# Mutating a minibinder against a TlpA family disulfide reductase

A cysteine sits in a surface loop of the TlpA family protein disulfide reductase from Chryseobacterium, at the start of a Cys-Glu-Pro-Cys motif typical of thioredoxin-like enzymes. That cysteine and its neighbors were the site for a 94-residue minibinder. All structures and changes in binding described here came from computation, not experiment.

Target sequence: MLKLKKKSTLREKKIFFLFFFLFLTSALFSQEAVYVFPDVKDKIGKHFPIEYFKDSNGENYNSNFLHGKNSLINFWFTNCEPCHQEIPYLIQLQQELGDKVNFMGITFDNKEKVKIFADKKKINFLQITESLDGMNKYGINRYPMSFIIDNEGNVKMIFGIVNDSRIDDVRNQLLHDLK

Starting binder: DLLEALRRSLRDGPDLFEPDLDALLADLEDDDDRRRIVRYEDDDDGGYIIYYYVDATLHDDGTVDAELVAFPIPKDDNGDPPDDVEERIREILR

Backbone model:
């Protein structure tokens, strides 16, 4: 009885430990979103309020302005060191995807300061300047902070700096469900 | 040790201190909050910029990857840090 239980029990325990170990490793590798900005994670899946911001005529954007294409919205300012570090990656993404995806910067800096900086850094996508009021209303106060907006104007992803470790995920999300 | 690797990677950044901001940073209750701040600087456009890191990863070769974040803090009407600056800093570091 002890020998039969020992051999059969060891095999059953190994199978049970294998399932338990696989279950534990699966739970340990369970994808929990790592939020650089944990206080803004509740914005995911909600409308991005482009209407908080003003066009070049000083008029608020229509709430459906971003409908029809995926968008990358980059919140930044000219004296922001980590914003400078990501510029080459944003330019690379725009060069790859700019005919399929909207690229837009939003900043509290004034128009003249942004033009000088963007010309120097060769940033050629739309910049919404002088936007402190809209940024405060949306609760944006740390930088860089970027949003991927789907073609229905809803927030799909929020992230910080774009670097070598993040650019592939950002590219994949920008390309998701393109027509 | 991750904290020592971070300290080594971020050591001796330029200390361009304003005396009032140094006093406010010294009043932070948690040493972990202070250790996450890599530096701050006076923004010539009327504020301070706090730089801090998130998602620090220690690699086997002793290098640290960390994501740098800028937190601009406007000066008040008197040119001083806002009364709630410590609370704001503590909130972003939680």
């Amino acid at each position: 009885m002890l020998k039969l239980k020992k051999k059969s029990t060891l095999r059953e325990k190994k199978i049970f430990f294998l399932f338990f170990f696989l279950f534990l490793t699966s739970a340990l590798f369970s994808q929990e979103a790592v939020y650089v900005f944990p206080d803004v994670k509740d914005k995911i899946g909600k409308h991005f309020p482009i209407e908080y911001f003003k066009d070049s005529n000083g008029e608020n954007y229509n709430s459906n302005f971003l409908h029809g294409k995926n968008s990358l919205i980059n919140f930044w300012f000219t004296n922001c060191e980590p914003c400078h570090q990501e510029i080459p990656y944003l330019i690379q993404l725009q060069q790859e995807l700019g005919d399929k995806v909207n690229f837009m910067g939003i900043t509290f800096d004034n128009k003249e300061k942004v033009k000088i900086f963007a010309d120097k850094k060769k940033i050629n996508f739309l910049q919404i300047t002088e936007s402190l009021d809209g940024m405060n209303k949306y609760g944006i106060n740390r930088y860089p902070m970027s949003f991927i907006i789907d073609n229905e104007g809803n927030v799909k992803m929020i992230f910080g700096i774009v670097n070598d470790s993040r650019i592939d995920d950002v590219r994949n999300q920008l390309l998701h469900d393109l027509k | 040790d991750l904290l020592e690797a971070l300290r080594r990677s971020l050591r001796d950044g330029p200390d361009l201190f304003e005396p009032d901001l140094d006093a406010l940073l010294a009043d932070l209750e948690d040493d972990d909050d202070r250790r996450r701040i890599v530096r701050y600087e006076d923004d010539d456009d009327g504020g301070y910029i706090i730089y801090y890191y998130v998602d620090a990863t220690l690699h086997d070769d002793g290098t640290v990857d960390a994501e740098l974040v800028a937190f601009p803090i406007p000066k008040d009407d008197n040119g001083d840090p806002p009364d709630d600056v410590e609370e704001r800093i503590r909130e972003i570091l939680r």

The binder laid its third strand across the site, with Ala70 against the target's Phe77, Cys80 and Pro82. Each round mutated the working design, meaning the best so far, and was compared with it.

## Round 1: Glu67→Gln and Ala70→Met

Glu67→Gln and Ala70→Met, both in strand 3, brought a large predicted loss. Neutral Gln67 kept the hydrogen bond to the target's Ile161 backbone but gave up the salt bridge to Arg166. Met70 kept alanine's partners, including backbone pairing with the target's Tyr143, though the pose shifted. Lost charge or added bulk could have been responsible.

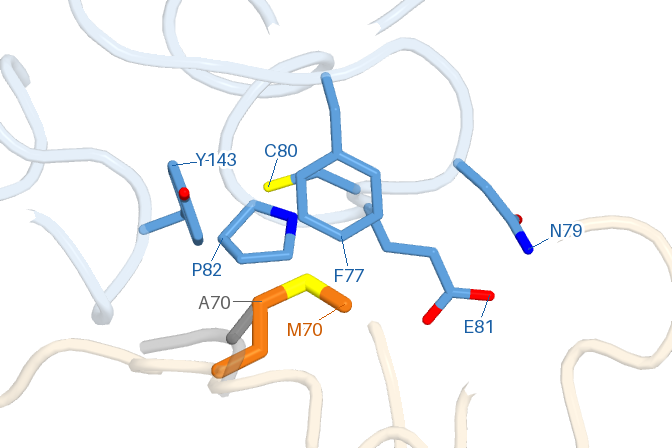
Ala70→Met near the target's Phe77, Cys80, Pro82 and Tyr143, with the old side chain gray, the new one orange and target residues blue. Here and below, any dashes link polar atoms that lie close in one sampled model; some don't hold up in repeat predictions, and the text doesn't count them.

## Round 2: Ala70→Phe and Arg94→His

With Ala70→Phe and Arg94→His, the design ranked lower. Phe70 met the same target residues as alanine, but the binder took a different pose, perhaps to accommodate the ring. His94, at the binder's end, only grazed the target's Pro38.

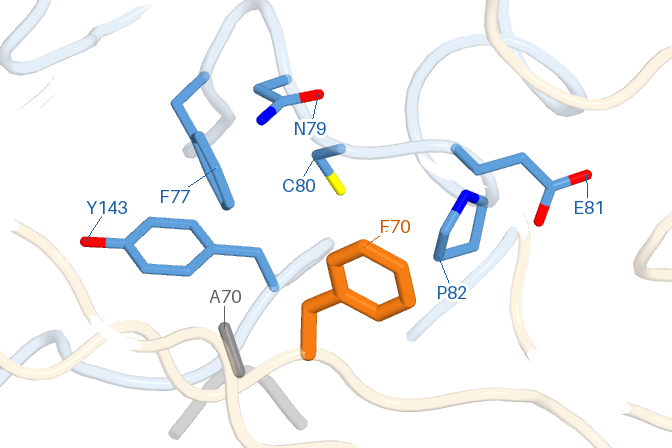
Ala70→Phe by the target's Phe77, Cys80, Pro82 and Tyr143, with the old binder overlaid on the new pose.

## Round 3: Arg39→Glu and Val54→Ile

The variant with Arg39→Glu and Val54→Ile was expected to be a weaker binder. These strand positions lost faint contacts with the target's Glu81 and Val36, respectively, and the pose changed. Replacing a positive charge near Glu81 with a negative one may have hurt.

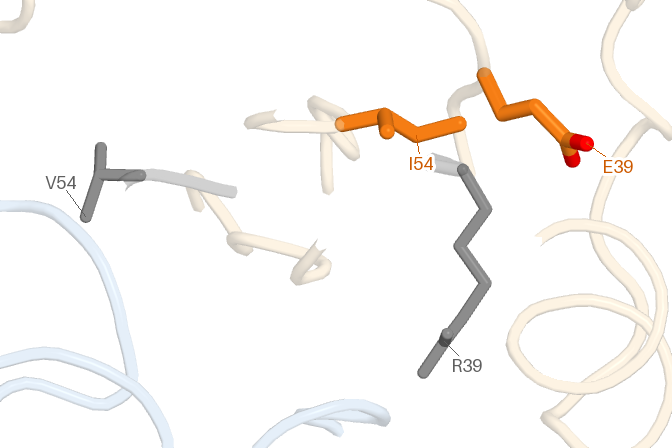
Arg39→Glu and Val54→Ile, with no target residue close enough to draw.

## Round 4: Tyr52→Ser and Arg94→Tyr

Tyr52→Ser with Arg94→Tyr gave a predicted loss. Tyr52, in strand 2, had brushed the target's Arg142, whereas Ser52 and Tyr94 had no steady target contact. The pose shifted, possibly because the lost ring had supported the binder's own sheet.

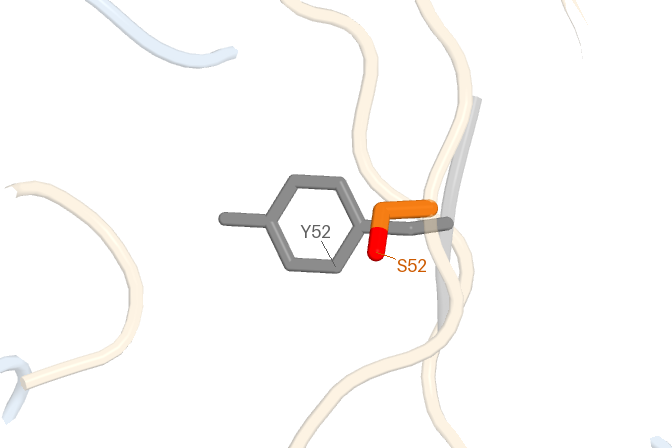
Tyr52→Ser, with no target residue within drawing range.

## Round 5: Ala70→Pro and Arg94→Tyr

Pairing Ala70→Pro with Arg94→Tyr ranked far lower. No reliable pose emerged. Proline lacks a backbone NH and fits poorly within strands, so it probably disrupted the pairing with the target's Tyr143.

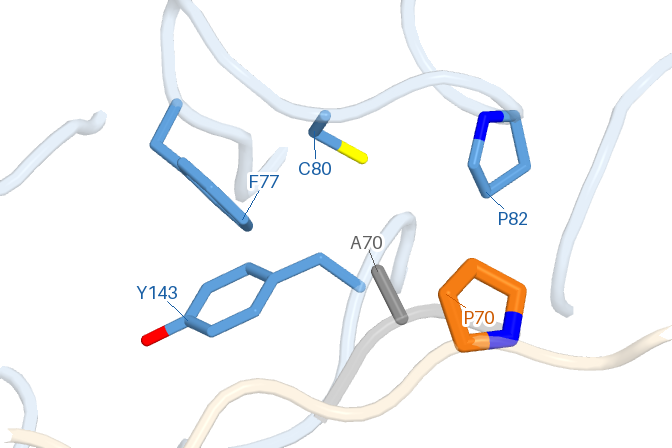
Ala70→Pro laid onto the earlier pose, beside the target's Phe77, Cys80, Pro82 and Tyr143.

## Round 6: Asp33→Arg and Val69→Gly

Asp33→Arg and Val69→Gly produced a predicted gain and were carried forward. In strand 1, Arg33 reached the target's Pro38, where aspartate had made no steady contact. In strand 3, Val69 had rested against the target's Phe37 and Arg142, while Gly69 only skimmed Pro82 and Tyr143. Removing that side chain may have let the binder settle into its new pose, though the two mutations shared the credit.

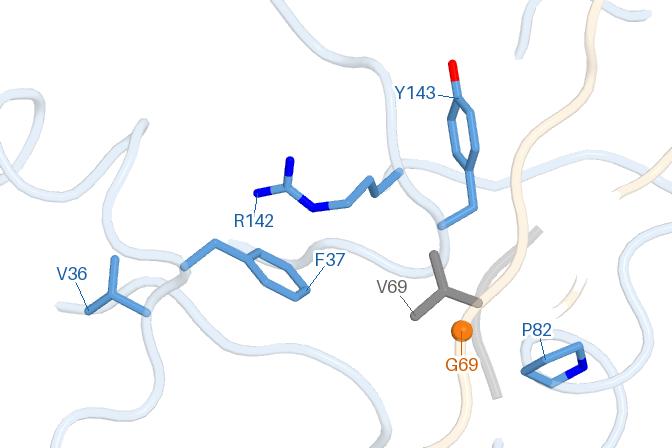
Val69→Gly among the target's Val36, Phe37, Pro82, Arg142 and Tyr143.

## Round 7: Leu16→Ile and Val85→Tyr

After Leu16→Ile and Val85→Tyr, the design ranked lower. Neither position, in a loop and helix 3 respectively, steadily touched the target before or after. The effect was presumably indirect: the pose shifted, and binder Arg33 left the target's Pro38.

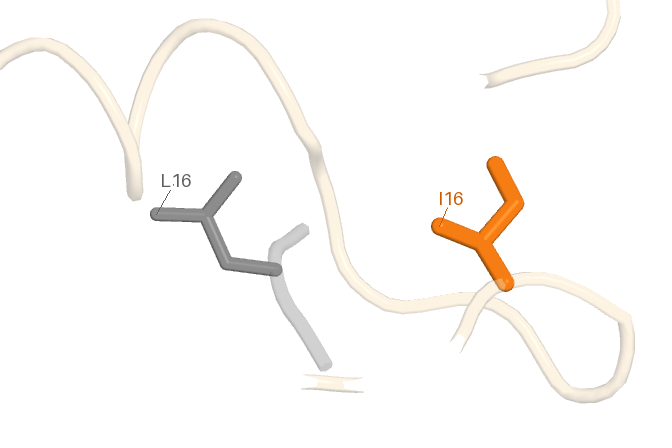
Leu16→Ile, with no target residue near enough to show.

## Round 8: Glu67→Arg and Gly69→Lys

Glu67→Arg and Gly69→Lys were expected to make a much weaker binder. The complex could not be modelled with confidence. Glu67 had paired with the target's Arg166, so an arginine there probably swapped attraction for repulsion. Lys69 also added bulk and positive charge near the target's Arg142.

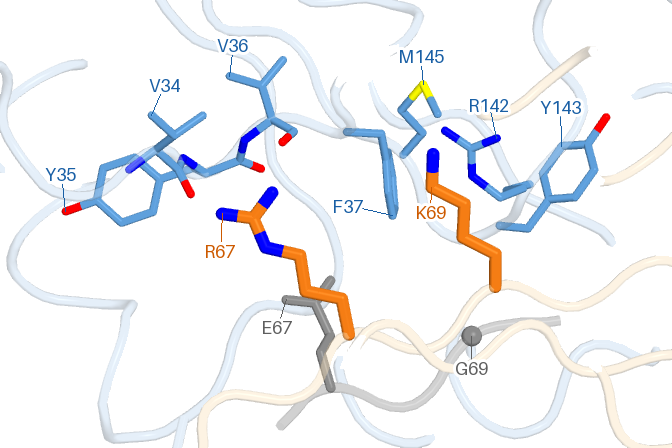
Glu67→Arg and Gly69→Lys laid onto the earlier pose, near the target's Tyr35, Phe37, Arg142 and Tyr143.

## Round 9: Arg35→Glu and Asp65→Pro

A predicted loss followed Arg35→Glu and Asp65→Pro. Glu35 removed a like-charge encounter with the target's Arg142 but formed no steady contact of its own. Pro65 traded aspartate's contact with the target's Lys3 for glancing ones with Ala33 and Arg166. The pose changed, perhaps because proline distorted strand 3.

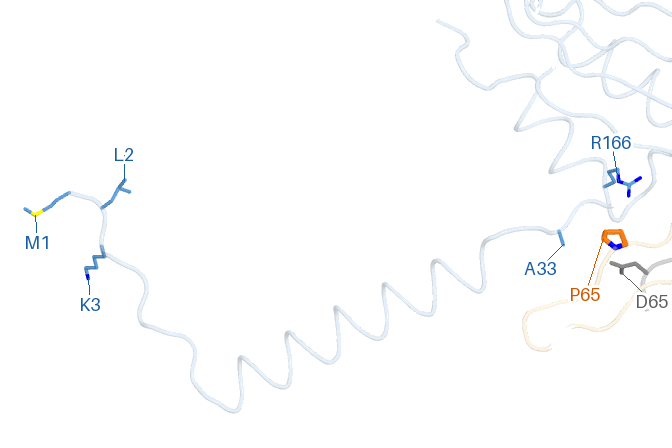
Asp65→Pro near the target's Lys3, Ala33 and Arg166.

## Round 10: Leu6→Trp and Arg33→Asp

Leu6→Trp with Arg33→Asp ranked lower. Restoring aspartate removed the contact with the target's Pro38, and the pose shifted. That suggested Arg33 was useful, although Trp6, in helix 1 and without steady target contact, could have disturbed the fold.

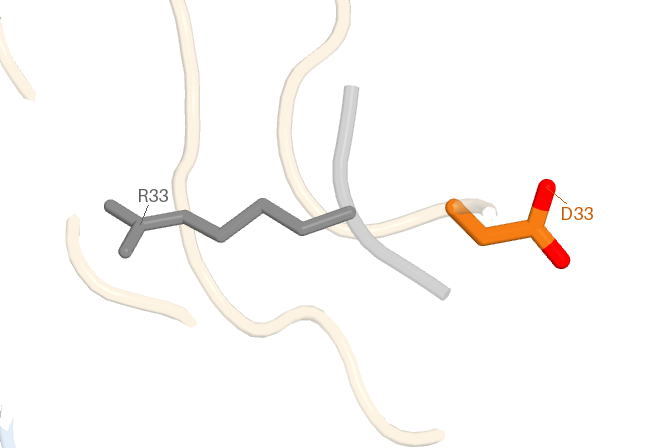
Arg33→Asp, with no target residue close enough to appear.

## Round 11: Arg8→Lys and Pro14→Tyr

Arg8→Lys and Pro14→Tyr left predicted binding about the same, so the working design stayed. Position 8, in helix 1, made no steady target contact either way. Loop residue Pro14 had only brushed the target's Glu81 and Gln85, contacts that Tyr14 lost at no evident cost.

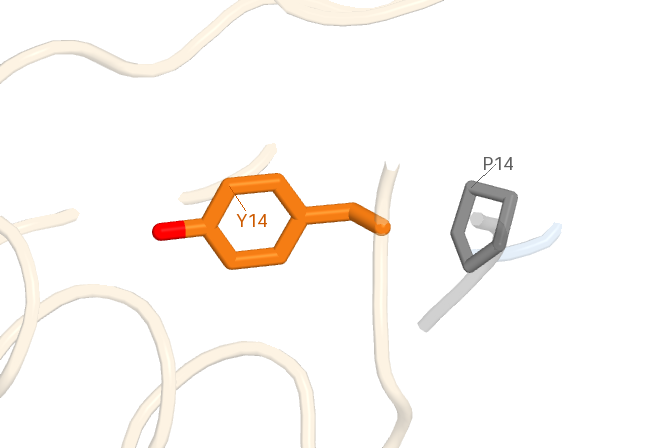
Pro14→Tyr, with no target residue in drawing range.

## Round 12: Gly13→Glu and Arg94→Ile

The ranking hardly moved with Gly13→Glu and Arg94→Ile, and neither was kept. Glu13 lost glycine's faint contact with the target's Gln85, while Ile94 grazed Asp39 as arginine had. Both loop positions seemed peripheral.

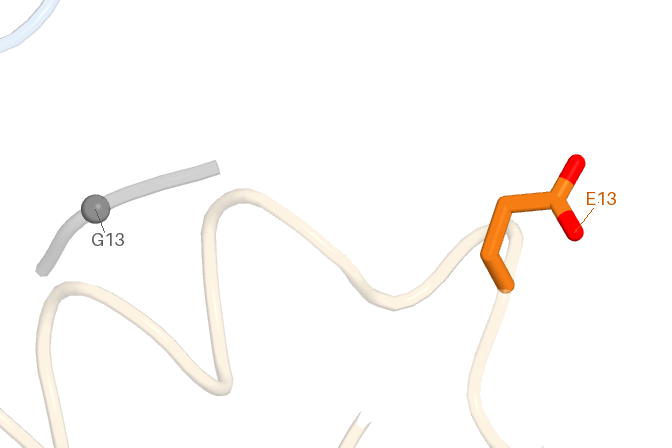
Gly13→Glu, with no target residue near enough to draw.

## Round 13: Ala5→Gln and Ser9→Thr

Ala5→Gln and Ser9→Thr made no clear difference to predicted binding and were set aside. From helix 1, Gln5 gained a hydrogen bond to the target's Asn163, and Thr9 came lightly against Glu81 and Gln85. Exposed hydrogen bonds often add little because water competes for them.

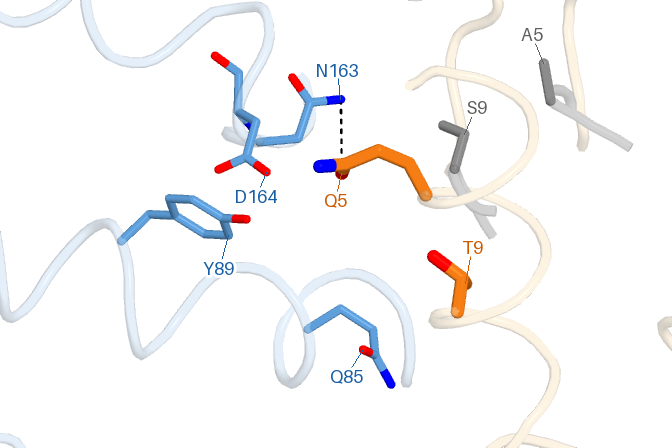
Ala5→Gln and Ser9→Thr near the target's Gln85, Tyr89, Asn163 and Asp164.

## Round 14: Tyr48→Pro and Asp65→Thr

The design with Tyr48→Pro and Asp65→Thr ranked about level and was not adopted. Pro48, in strand 2, gave up tyrosine's packing against the target's Phe77 and Phe108, and Thr65 lost touch with Lys3. Those contacts appeared dispensable.

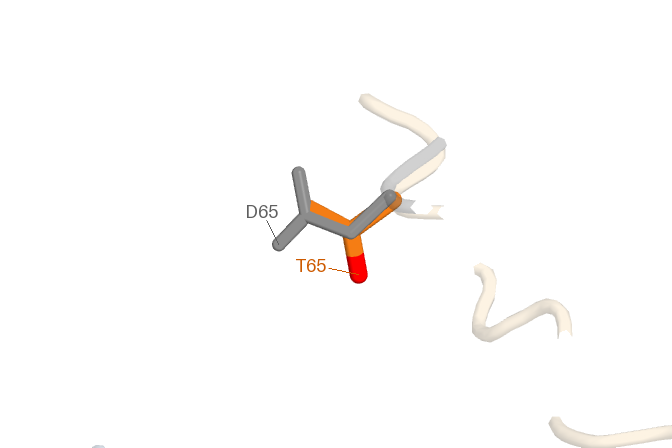
Asp65→Thr, with no target residue close enough to show.

## Round 15: Gly13→Ala and Arg39→Leu

Gly13→Ala and Arg39→Leu led to a predicted loss. Ala13 dropped the faint contact with the target's Gln85, and position 39 had no steady partner before or after. The pose changed, but these contacts did not explain why.

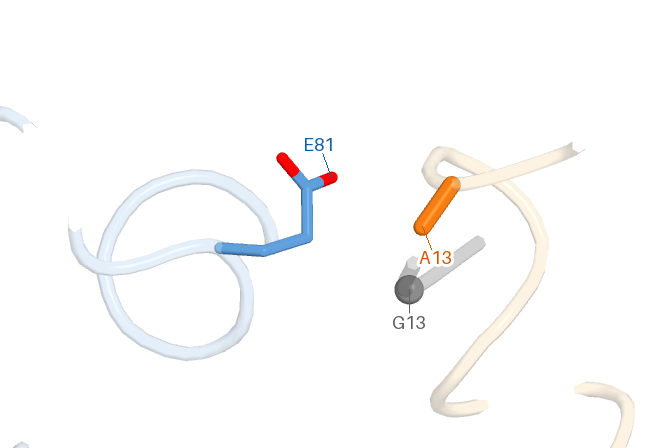
Gly13→Ala near the target's Glu81, with the old binder overlaid on the new pose.

## Round 16: Asp44→Pro and Tyr48→Lys

With Asp44→Pro and Tyr48→Lys, the design was expected to be a stronger binder, and it became the working design. Pro44 settled against the target's Asn79, where aspartate had made no steady contact. Lys48 left Phe77 and only grazed Phe108.

As the pose shifted, binder Asp45 gained a hydrogen bond to Asn79 and a salt bridge to Lys113, and binder Ala66 gained a backbone hydrogen bond to Arg166. Proline may have stiffened the loop in a useful shape, but neither mutation was tested alone.

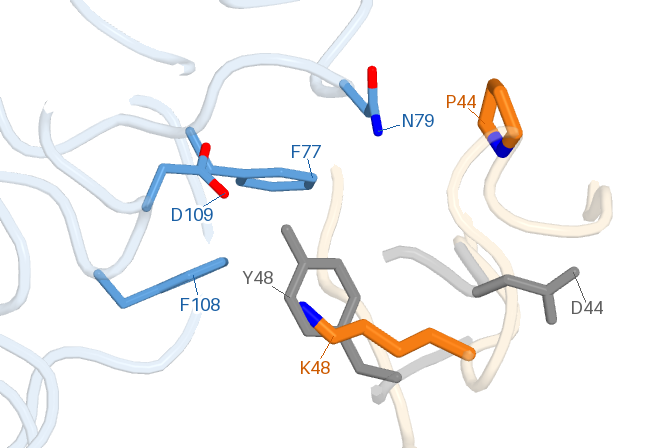
Asp44→Pro and Tyr48→Lys near the target's Phe77, Asn79, Phe108 and Asp109.

## Round 17: Asp32→Gly and Asp55→Val

Asp32→Gly and Asp55→Val ranked much the same and were not retained. Loop position 32 still had no steady target contact. In strand 2, Val55 exchanged a slight touch on the target's Tyr35 for packing against Phe37, without evident benefit.

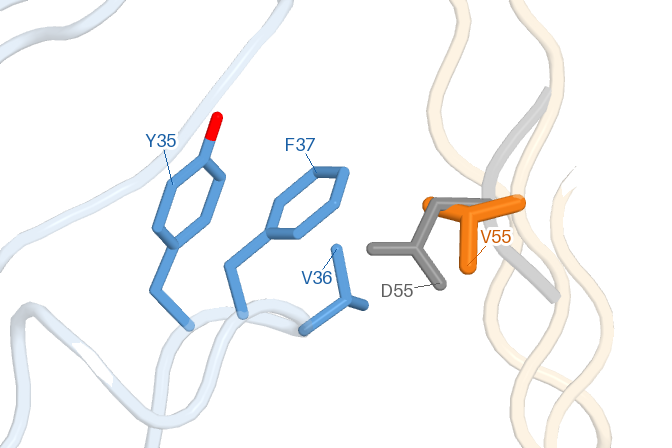
Asp55→Val beside the target's Tyr35, Val36 and Phe37.

## Round 18: Asp55→Trp and Ala70→Met

Asp55→Trp and Ala70→Met caused a large predicted loss. Trp55 reached the target's Phe37, Pro38 and Arg142, and Met70 added Phe77 and Cys80 to alanine's partners. However, the pose shifted, pulling binder Leu68 off Pro82 and breaking the bond from Ala66 to Arg166. The larger side chains probably interfered with the fit.

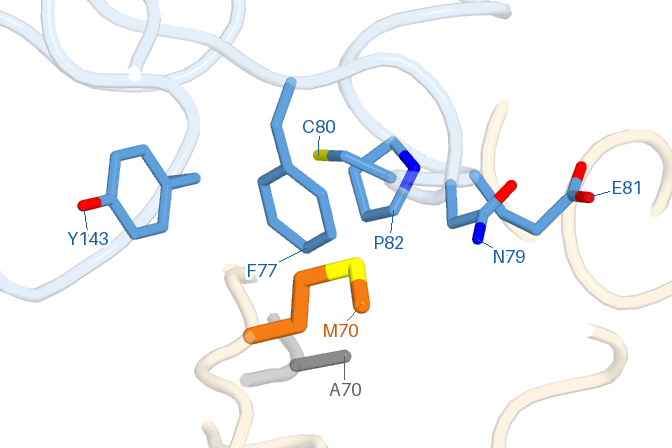
Ala70→Met by the target's Phe77, Cys80, Pro82 and Tyr143, with the old binder overlaid on the new pose.

## The resulting design

The best design came from round 16 and carried Asp33→Arg, Asp44→Pro, Tyr48→Lys and Val69→Gly. It ranked higher than the start, and its interface was predicted with confidence.

Final binder: DLLEALRRSLRDGPDLFEPDLDALLADLEDDDRRRRIVRYEDDPDGGKIIYYYVDATLHDDGTVDAELGAFPIPKDDNGDPPDDVEERIREILR

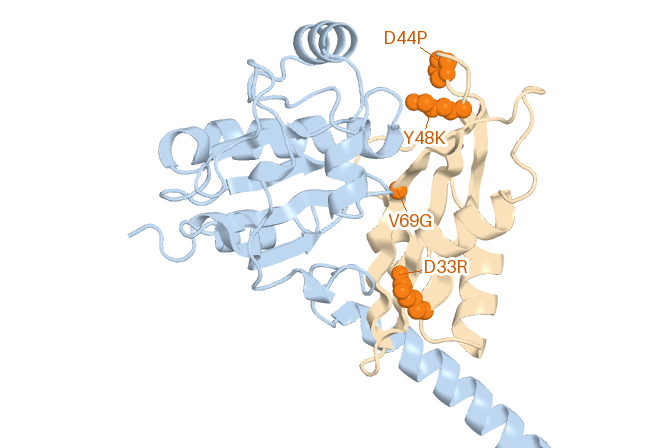
The whole complex, with the target pale blue, the binder pale orange and side chains that differ from the start as orange spheres.

## What this target wants

The predictions favored a binder strand lying close against the site, with small Ala70 pairing backbones with the target's Tyr143 and Gly69 beside it. Binder Glu67 supplied a negative charge for the target's Arg166 and a hydrogen bond to the Ile161 backbone. Nonpolar side chains carried the surrounding packing: Leu68 on the target's Pro82, Pro72 on Phe77, Phe108 and Tyr143, and Phe71 and Ile92 on Arg142.

At the edges, the favored design placed long Arg33 against the target's Pro38 and the Asp43-Pro44-Asp45 loop against Asn79, with acidic Asp45 reaching Lys113.

The predictions argued against bulk or proline at binder position 70, loss of the acid at 67, and probably a long cation at 69. Since mutations always came in pairs, these preferences were inferred from patterns. Extra contacts alone were a poor guide, and the predictions favored keeping the central strand well seated over adding larger side chains.